Q: The target is deoxyribose-phosphate aldolase from Bacteroidota.

Target sequence: MDLARLIDHTLLKPYCTLEEVKTICQQAIEHRFAAVCIPPFYVKDAAHVLEGKGVKTATVVGFPMGYSAVAAKVEEIKRAIDEGVDELDVVVNLCAVKSGNWNFVRNELESLTTACHMRGKTVKAIIETGVLTDGELLKMCDACAEFGVDFVKTSTGFNGQGVTPEVVSLLRQKLPEKIKIEASGGIRDRQFAEQLIGAAADRIGSSTGVAIVSG

Starting minibinder: GRVPRDSPLFREMRELLRFAARQFLERARARGRSGRSAEDRRELRASLRRLFRLFFPGKSEADFEAVYAEV

Modelled complex:
């Protein structure tokens, strides 16, 4: 398996520069990574660099907190699409999850998926598995399946706990096969990336994609 | 004032509601439902109204009804 084709090469620190974004894009082109994931502020620049190069442009929505208004997330999606994004990594409202407000979670997923899919774009739902109970994870999988997100992505990388092969296996068990899994959060070397792929991850989100494929 | 039926904005609103209606029906069929029961039609209308208000804030219920009639 060509590991590089599964890498979302990621730069999301809140103080990154345009030159760092261009470097990440060039690395992704050189190594033929699946995508580059960068802050919304840089979508237009990244999409321009990546145009015609076989690498997708991805960005984040409501990131990393997830508790912004649904309308604000929809506006972020619309603007990213207008600027040339291919894939949108949306953070679910974890306050709604912890409040047990599953109608809110479902309505939010419907709205965000609609905003992406009516423009033909990929939506990945970041569910922050490290803060979910097993019961919450099950309900989240049901909601994601109901509205047909393209990927469930495990982690923002900002809440401490990273992904494990065990949580990826659980997601694979609980999600219909058509929904892909992106493992993210704390993935720094090839051995760990291969463990996550062995647990059925379809994508790997990492800021150290070059190290992963070089190992 | 009502959004003119032949305007680009009306077309945009109609595209949203038509897309969302198709998605609703696909989900209903995946669950073994026709999508045409009285309950399903009420849920569809509620879902479309919620999406309309979200995507086109400040547009009236009359604007929603005019677009929904074409869906």
């Amino acid at each position: 398996m060509d590991l590089a084709r599964l890498i979302d090469h990621t730069l999301l620190k809140p103080y990154c520069t345009l030159e760092e974004v261009k470097t990440i894009c060039q690395q992704a082109i050189e190594h033929r990574f699946a995508a580059v994931c960068i802050p919304p502020f840089y979508v237009k620049d990244a999409a321009h660099v990546l145009e015609g190069k076989g690498v997708k442009t991805a960005t984040v929505v409501g990131f990393p907190m997830g508790y912004s208004a649904v309308a604000a997330k929809v506006e972020e999606i619309k603007r990213a699409i207008d600027e040339g994004v291919d894939e949108l990594d949306v953070v679910v409202n974890l306050c709604a999850v912890k409040s047990g407000n599953w109608n809110f979670v479902r309505n939010e997923l419907e709205s965000l998926t609609t905003a992406c899919h009516m423009r033909g774009k990929t939506v990945k739902a970041i569910i922050e598995t490290g803060v979910l109970t097993d019961g919450e994870l099950l309900k989240m999988c049901d909601a994601c399946a109901e509205f047909g997100v393209d990927f469930v992505k495990t982690s923002t990388g900002f809440n401490g706990q990273g992904v494990t092969p065990e949580v990826v296996s659980l997601l694979r068990q609980k999600l219909p096969e058509k929904i892909k899994i992106e493992a993210s959060g704390g993935i720094r070397d090839r051995q760990f990336a291969e463990q996550l792929i062995g647990a059925a991850a379809d994508r790997i989100g990492s800021s150290t994609g070059v190290a992963i494929v070089s190992g | 004032g009502r959004v003119p039926r032949d305007s680009p904005l009306f077309r945009e609103m109609r595209e949203l509601l038509r897309f969302a209606a198709r998605q609703f029906l696909e989900r209903a069929r995946a669950r073994g439902r026709s999508g045409r029961s009285a309950e399903d039609r009420r849920e569809l209308r509620a879902s479309l109204r919620r999406l309309f208000r979200l995507f086109f804030p400040g547009k009236s219920e009359a604007d929603f009804e005019a677009v929904y009639a074409e869906v």

A: All structures and binding outcomes here are computed, not measured.

Q: Is the target predicted to be bound more firmly with asparagine in place of the binder's Arg27?

A: No, far less firmly in the model. From the binder's first helix, arginine forms a salt bridge with the target's Glu110 and rests against its Glu146 and Phe147. Short, neutral asparagine manages only a hydrogen bond to the Glu146 backbone, apparently a poor exchange.

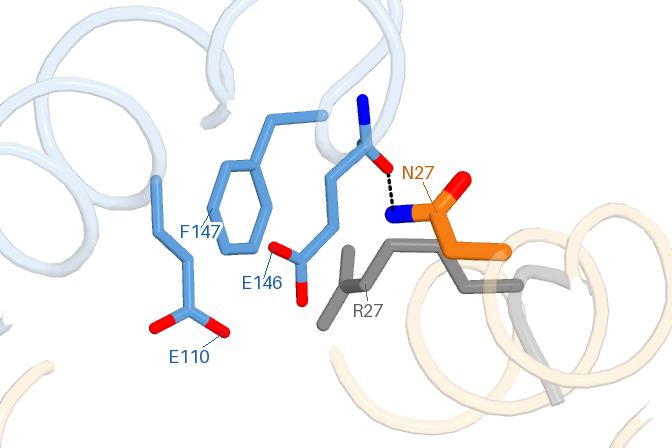
Asparagine in place of Arg27 near Glu110, Glu146 and Phe147, with the old side chain gray, the new one orange and target residues blue. These views use one predicted model apiece and draw its polar contacts as dashes; the discussion ignores those that don't recur across predictions.

Q: What would you expect glutamine in place of Leu51, on the second helix, to do to binding?

A: Probably little. Leucine sits against the target's Ser111, whereas glutamine hydrogen-bonds to its Glu110 and Thr114. The polar gains may just offset the cost of taking an amide out of water. The starting design remains the running best.

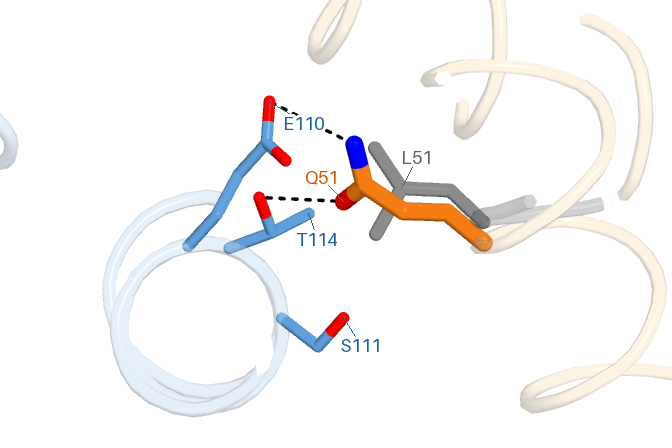
Glutamine in place of Leu51, with the target's Glu110, Ser111 and Thr114.

Q: Is a mutant with alanine in place of Leu16 and phenylalanine in place of Leu54 likely to gain or lose affinity?

A: Likely to lose a great deal. Alanine, on the first helix, still touches the target's Met118. Phenylalanine, on the second, keeps the target's Val70 and Ala71 but loses Val74. The binder's Arg27 and Phe55 also let go of target residues Glu146 and Lys78, respectively. Either edit could be responsible.

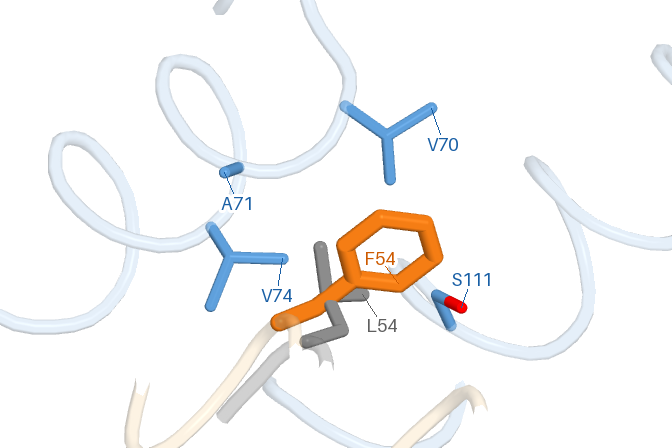
Phenylalanine in place of Leu54, with the target's Val70, Ala71 and Val74.

Q: With phenylalanine in place of Leu51 and tyrosine in place of Phe55, does predicted binding retain, exceed or fall short of the running best's level?

A: It is predicted to fall short. The new phenylalanine spreads across the target's Ser111, Thr114 and Ala115. A helical turn away, tyrosine stays with the target's Lys78, adding a backbone hydrogen bond, but gives up Val74 and Ala115. The rings may compete for room, though their effects can't be separated.

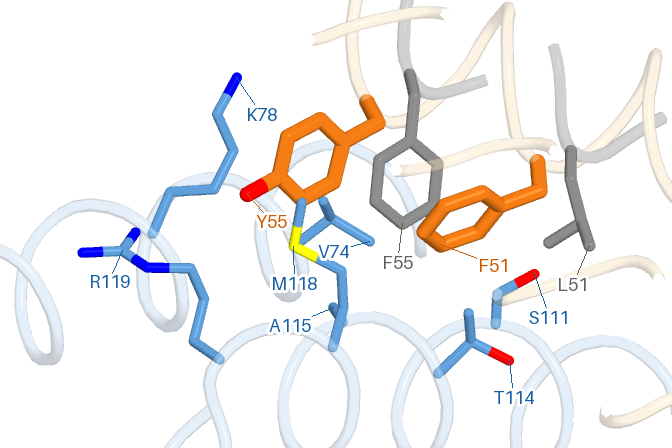
Phenylalanine in place of Leu51 and tyrosine in place of Phe55, with the target's Val74, Lys78, Ser111, Thr114 and Ala115.

Q: Does tyrosine in place of Phe19, with lysine in place of Leu51, improve modelled binding, or is it a liability?

A: It's a large predicted liability. Tyrosine, on the first helix, keeps phenylalanine's target partners, Thr114, His117 and Met118. Lysine forms a salt bridge to the target's Glu110, but the binder's Ser47 and Arg50 lose hydrogen bonds to target residues Glu110 and Asn107, respectively. That disruption may matter, though neither edit is isolated.

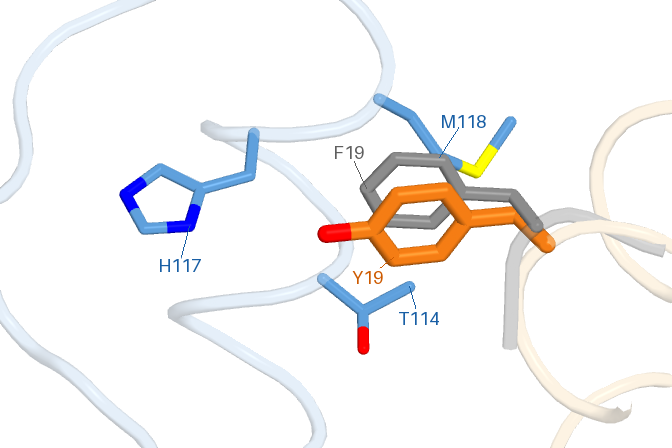
Tyrosine in place of Phe19, with the target's Thr114, His117 and Met118.

Q: What's the verdict on leucine in place of Ala28 with glutamine in place of Leu51?

A: Neutral, with predicted binding about unchanged. Neither residue at 28, on the first helix, steadily touches the target. Glutamine again bonds to the target's Glu110 and Thr114, while the binder's Leu54 slips off the target's Val74. Neither edit is carried forward from this mutant.

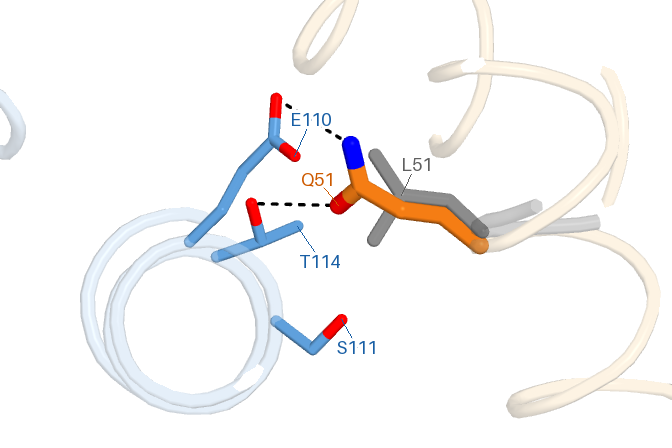
Glutamine in place of Leu51 in the double mutant, with the target's Glu110, Ser111 and Thr114.

Q: Would tyrosine in place of Arg50 be expected to hold the target more firmly?

A: No, the expected hold is much weaker. From the second helix, arginine hydrogen-bonds to the target's Asn107 and forms a salt bridge with its Glu110. Uncharged tyrosine makes neither link and only grazes the target's Val70, Asn107 and Ser111.

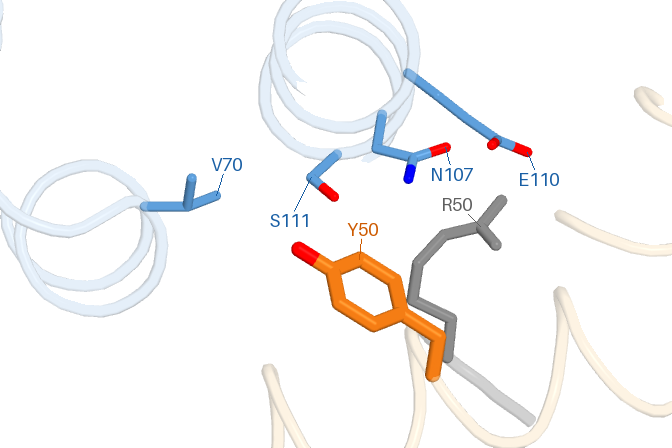
Tyrosine in place of Arg50, with the target's Val70, Asn107, Glu110 and Ser111.

Q: What should asparagine in place of Arg50 do to predicted binding?

A: Probably weaken it. Asparagine can donate hydrogen bonds, yet it makes no lasting contact with the target. Polarity alone seems insufficient without arginine's reach and charge.

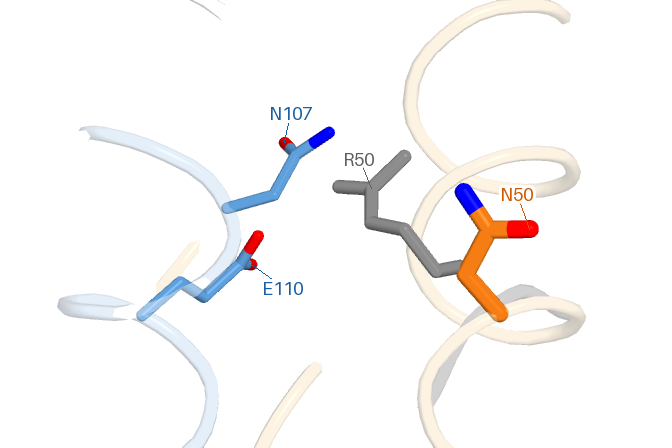
Asparagine in place of Arg50, with the target's Asn107 and Glu110.

Q: Is the mutant with tryptophan in place of Arg27 likely to gain or lose affinity?

A: Likely to lose it, by a wide margin. Tryptophan leans on the target's Glu146 but forfeits the Glu110 salt bridge and the Phe147 contact. A large side chain fails here as a small one does, suggesting that the positive charge matters.

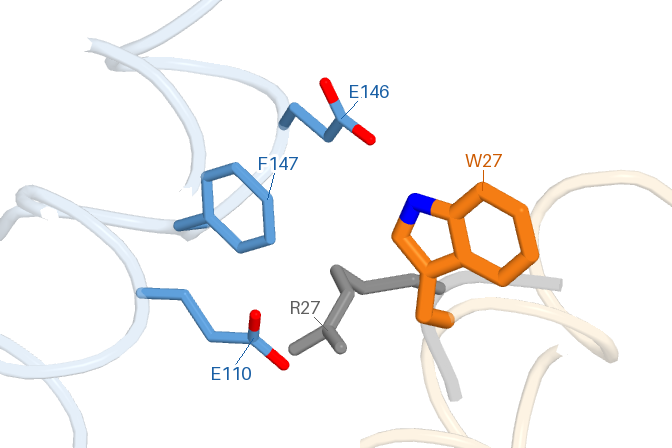
Tryptophan in place of Arg27, with the target's Glu110, Glu146 and Phe147.

Q: How does predicted binding compare with the running best given histidine in place of Arg31 and tyrosine in place of Arg50?

A: It is predicted to fall far short. Arg31, on the first helix, only brushes the target's Glu146, and histidine finds no steady partner. Tyrosine lies against the target's Asn107 without arginine's polar links. Since tyrosine alone is similarly damaging, it could account for the loss.

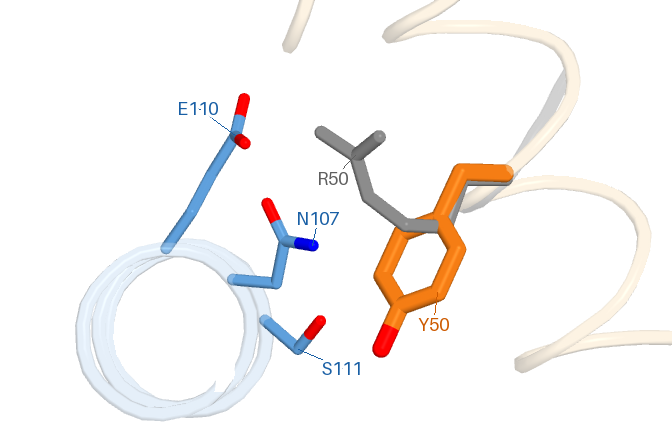
Tyrosine in place of Arg50 in the double mutant, with the target's Asn107, Glu110 and Ser111.

Q: Is leucine in place of Phe55 a predicted improvement or a liability?

A: A serious liability in the model. Phenylalanine spans the target's Val74, Lys78 and Ala115. Leucine keeps Val74 and makes a backbone hydrogen bond to Lys78, but no longer packs against Lys78 or Ala115. Hydrophobicity without the broad ring appears inadequate.

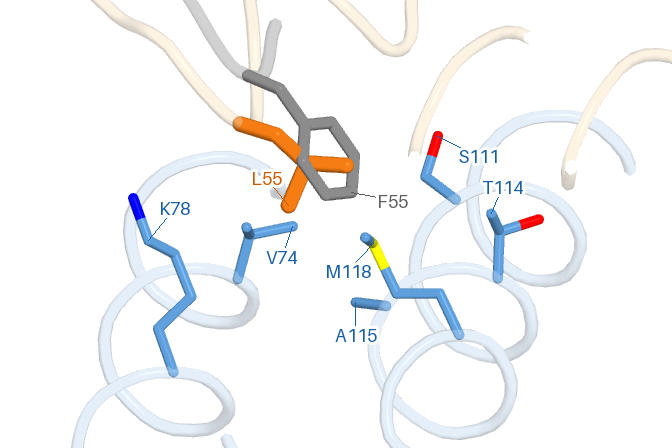
Leucine in place of Phe55, with the target's Val74, Lys78 and Ala115.

Q: What's the verdict on alanine in place of Phe55?

A: Unfavorable, with much weaker predicted binding. Alanine's methyl group scarcely reaches the target's Lys78, and the other ring contacts vanish. As with leucine here, the binder's Leu54 also loses the target's Val74, so the ring may help seat its neighbor.

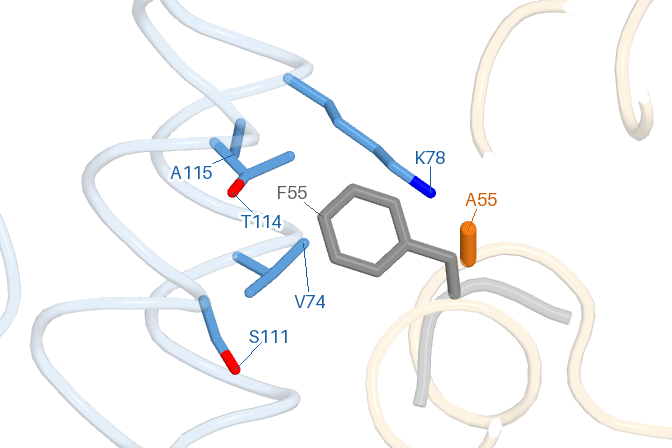
Alanine in place of Phe55, with the target's Val74, Lys78 and Ala115.

Q: Does tyrosine in place of Leu51 give a firmer modelled grip than the running best has?

A: No, a far weaker one is predicted. Leucine fits against the target's Ser111, and a bulky ring may crowd that spot. The mutant's placement is too uncertain for contacts to explain the result.

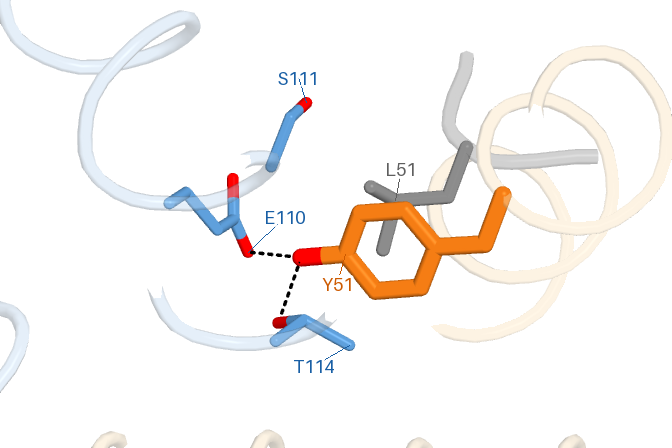
Tyrosine in place of Leu51, with the target's Glu110, Ser111 and Thr114.

Q: What would you expect from glutamate in place of Leu54?

A: Probably stronger binding, and this mutant becomes the running best. Leucine covers the target's Val70, Ala71 and Val74. Glutamate keeps Val70 and hydrogen-bonds to the Ala71 backbone, while the binder's Leu51 and Phe55 pick up target residues Glu110 and Ser111, respectively. Though the patch looks nonpolar, its backbone seems to offer a carboxylate a partner.

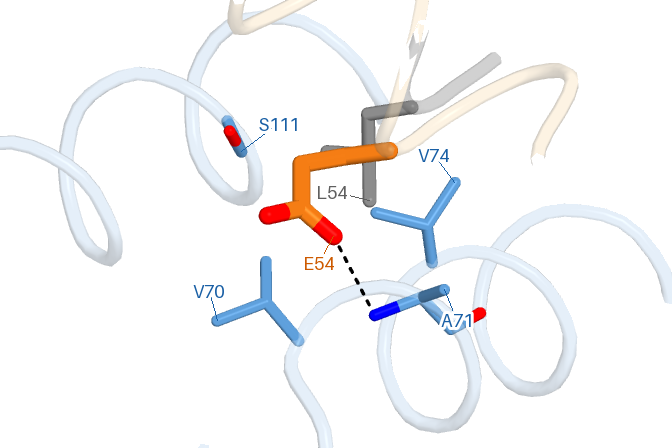
Glutamate in place of Leu54, with the target's Val70, Ala71, Val74 and Ser111.

Q: With Glu54 carried forward, is lysine in place of Leu51 likely to gain or lose affinity?

A: Likely to lose it. Lysine again pairs with the target's Glu110, and again the binder's Ser47 loses its bond there. The binder's Glu54 switches from the target's Ala71 to Ser111. With binder residues Arg27 and Arg50 already engaging that glutamate, another positive charge may simply compete.

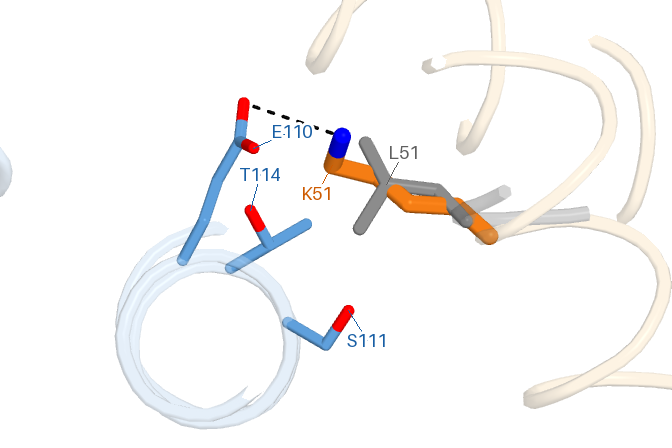
Lysine in place of Leu51, with the target's Glu110, Ser111 and Thr114.

Q: With Glu54 present, does leucine in place of Ala28 plus glutamine in place of Leu51 retain, exceed or fall short of the running best's predicted binding?

A: It is predicted to exceed it, making this the new running best. Leu28 still has no steady target contact. Gln51 hydrogen-bonds to the target's Glu110 and Thr114 and now also nestles against its Ser111, which becomes the hydrogen-bond partner of the binder's Glu54. This pair is neutral alongside Leu54, so its benefit seems to depend on the glutamate. Neither edit can take sole credit.

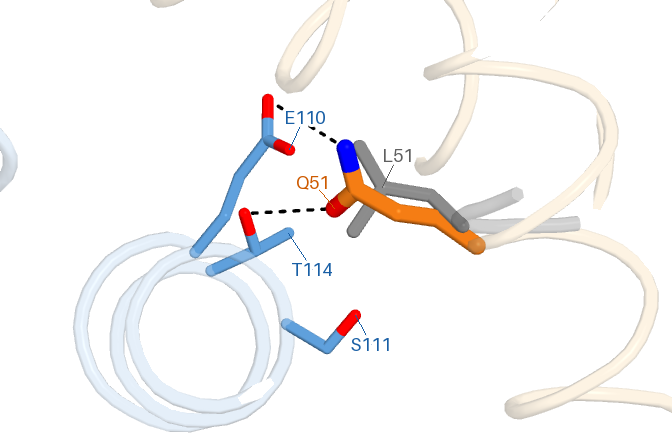
Glutamine in place of Leu51 in the Glu54 design, with the target's Glu110, Ser111 and Thr114.

Q: Do valine in place of Glu12 and aspartate in place of Glu15 help or hinder predicted binding?

A: They're a predicted liability. On the first helix, Glu12 grazes the target's Lys78 and valine has no stable contact, while either acid at 15 just brushes the target's Met118. Such faint contacts don't explain the loss.

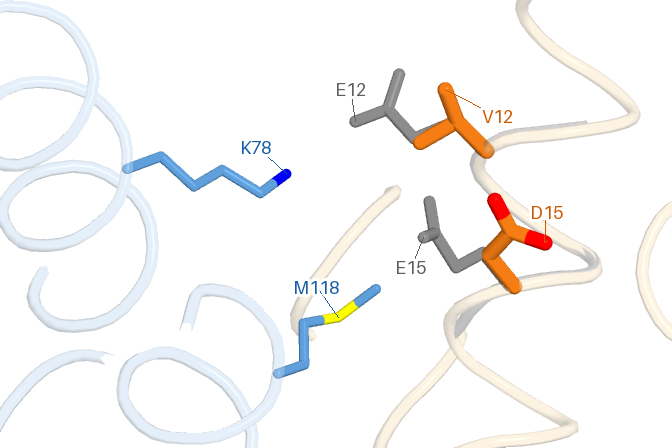
Valine in place of Glu12 and aspartate in place of Glu15, with the target's Lys78 and Met118.

Q: Which design is best overall, and what does this target want?

A: The design carrying Leu28, Gln51 and Glu54, which has a confidently modelled interface and is predicted to bind far better than the start.

Final sequence: GRVPRDSPLFREMRELLRFAARQFLERLRARGRSGRSAEDRRELRASLRRQFREFFPGKSEADFEAVYAEV

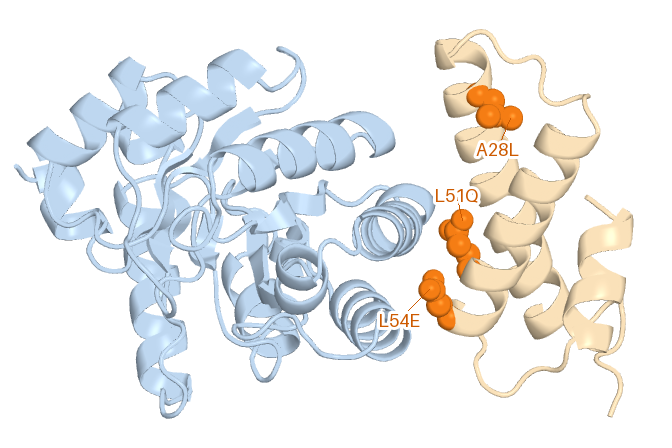
The final complex, with the target pale blue, the binder pale orange and the changed side chains as orange spheres.

The predictions favor a polar network centered on the target's Glu110. Binder positions 27 and 50 want arginine's length and charge, supported by a hydrogen bond from Ser47. Glutamate suits position 54, touching the target's Val70 and bonding to its Ser111. With it in place, neutral glutamine at 51, accompanied by Leu28, links the target's Glu110 and Thr114.

Beside that network, they favor phenylalanine at binder position 55, covering the target's Val74, Lys78, Thr114 and Ala115. The binder's Leu16 and Phe19 add nonpolar contact around the target's Met118, though neither is changed alone. The predictions argue against uncharged replacements for either key arginine, lysine or tyrosine at 51, and smaller side chains at 55.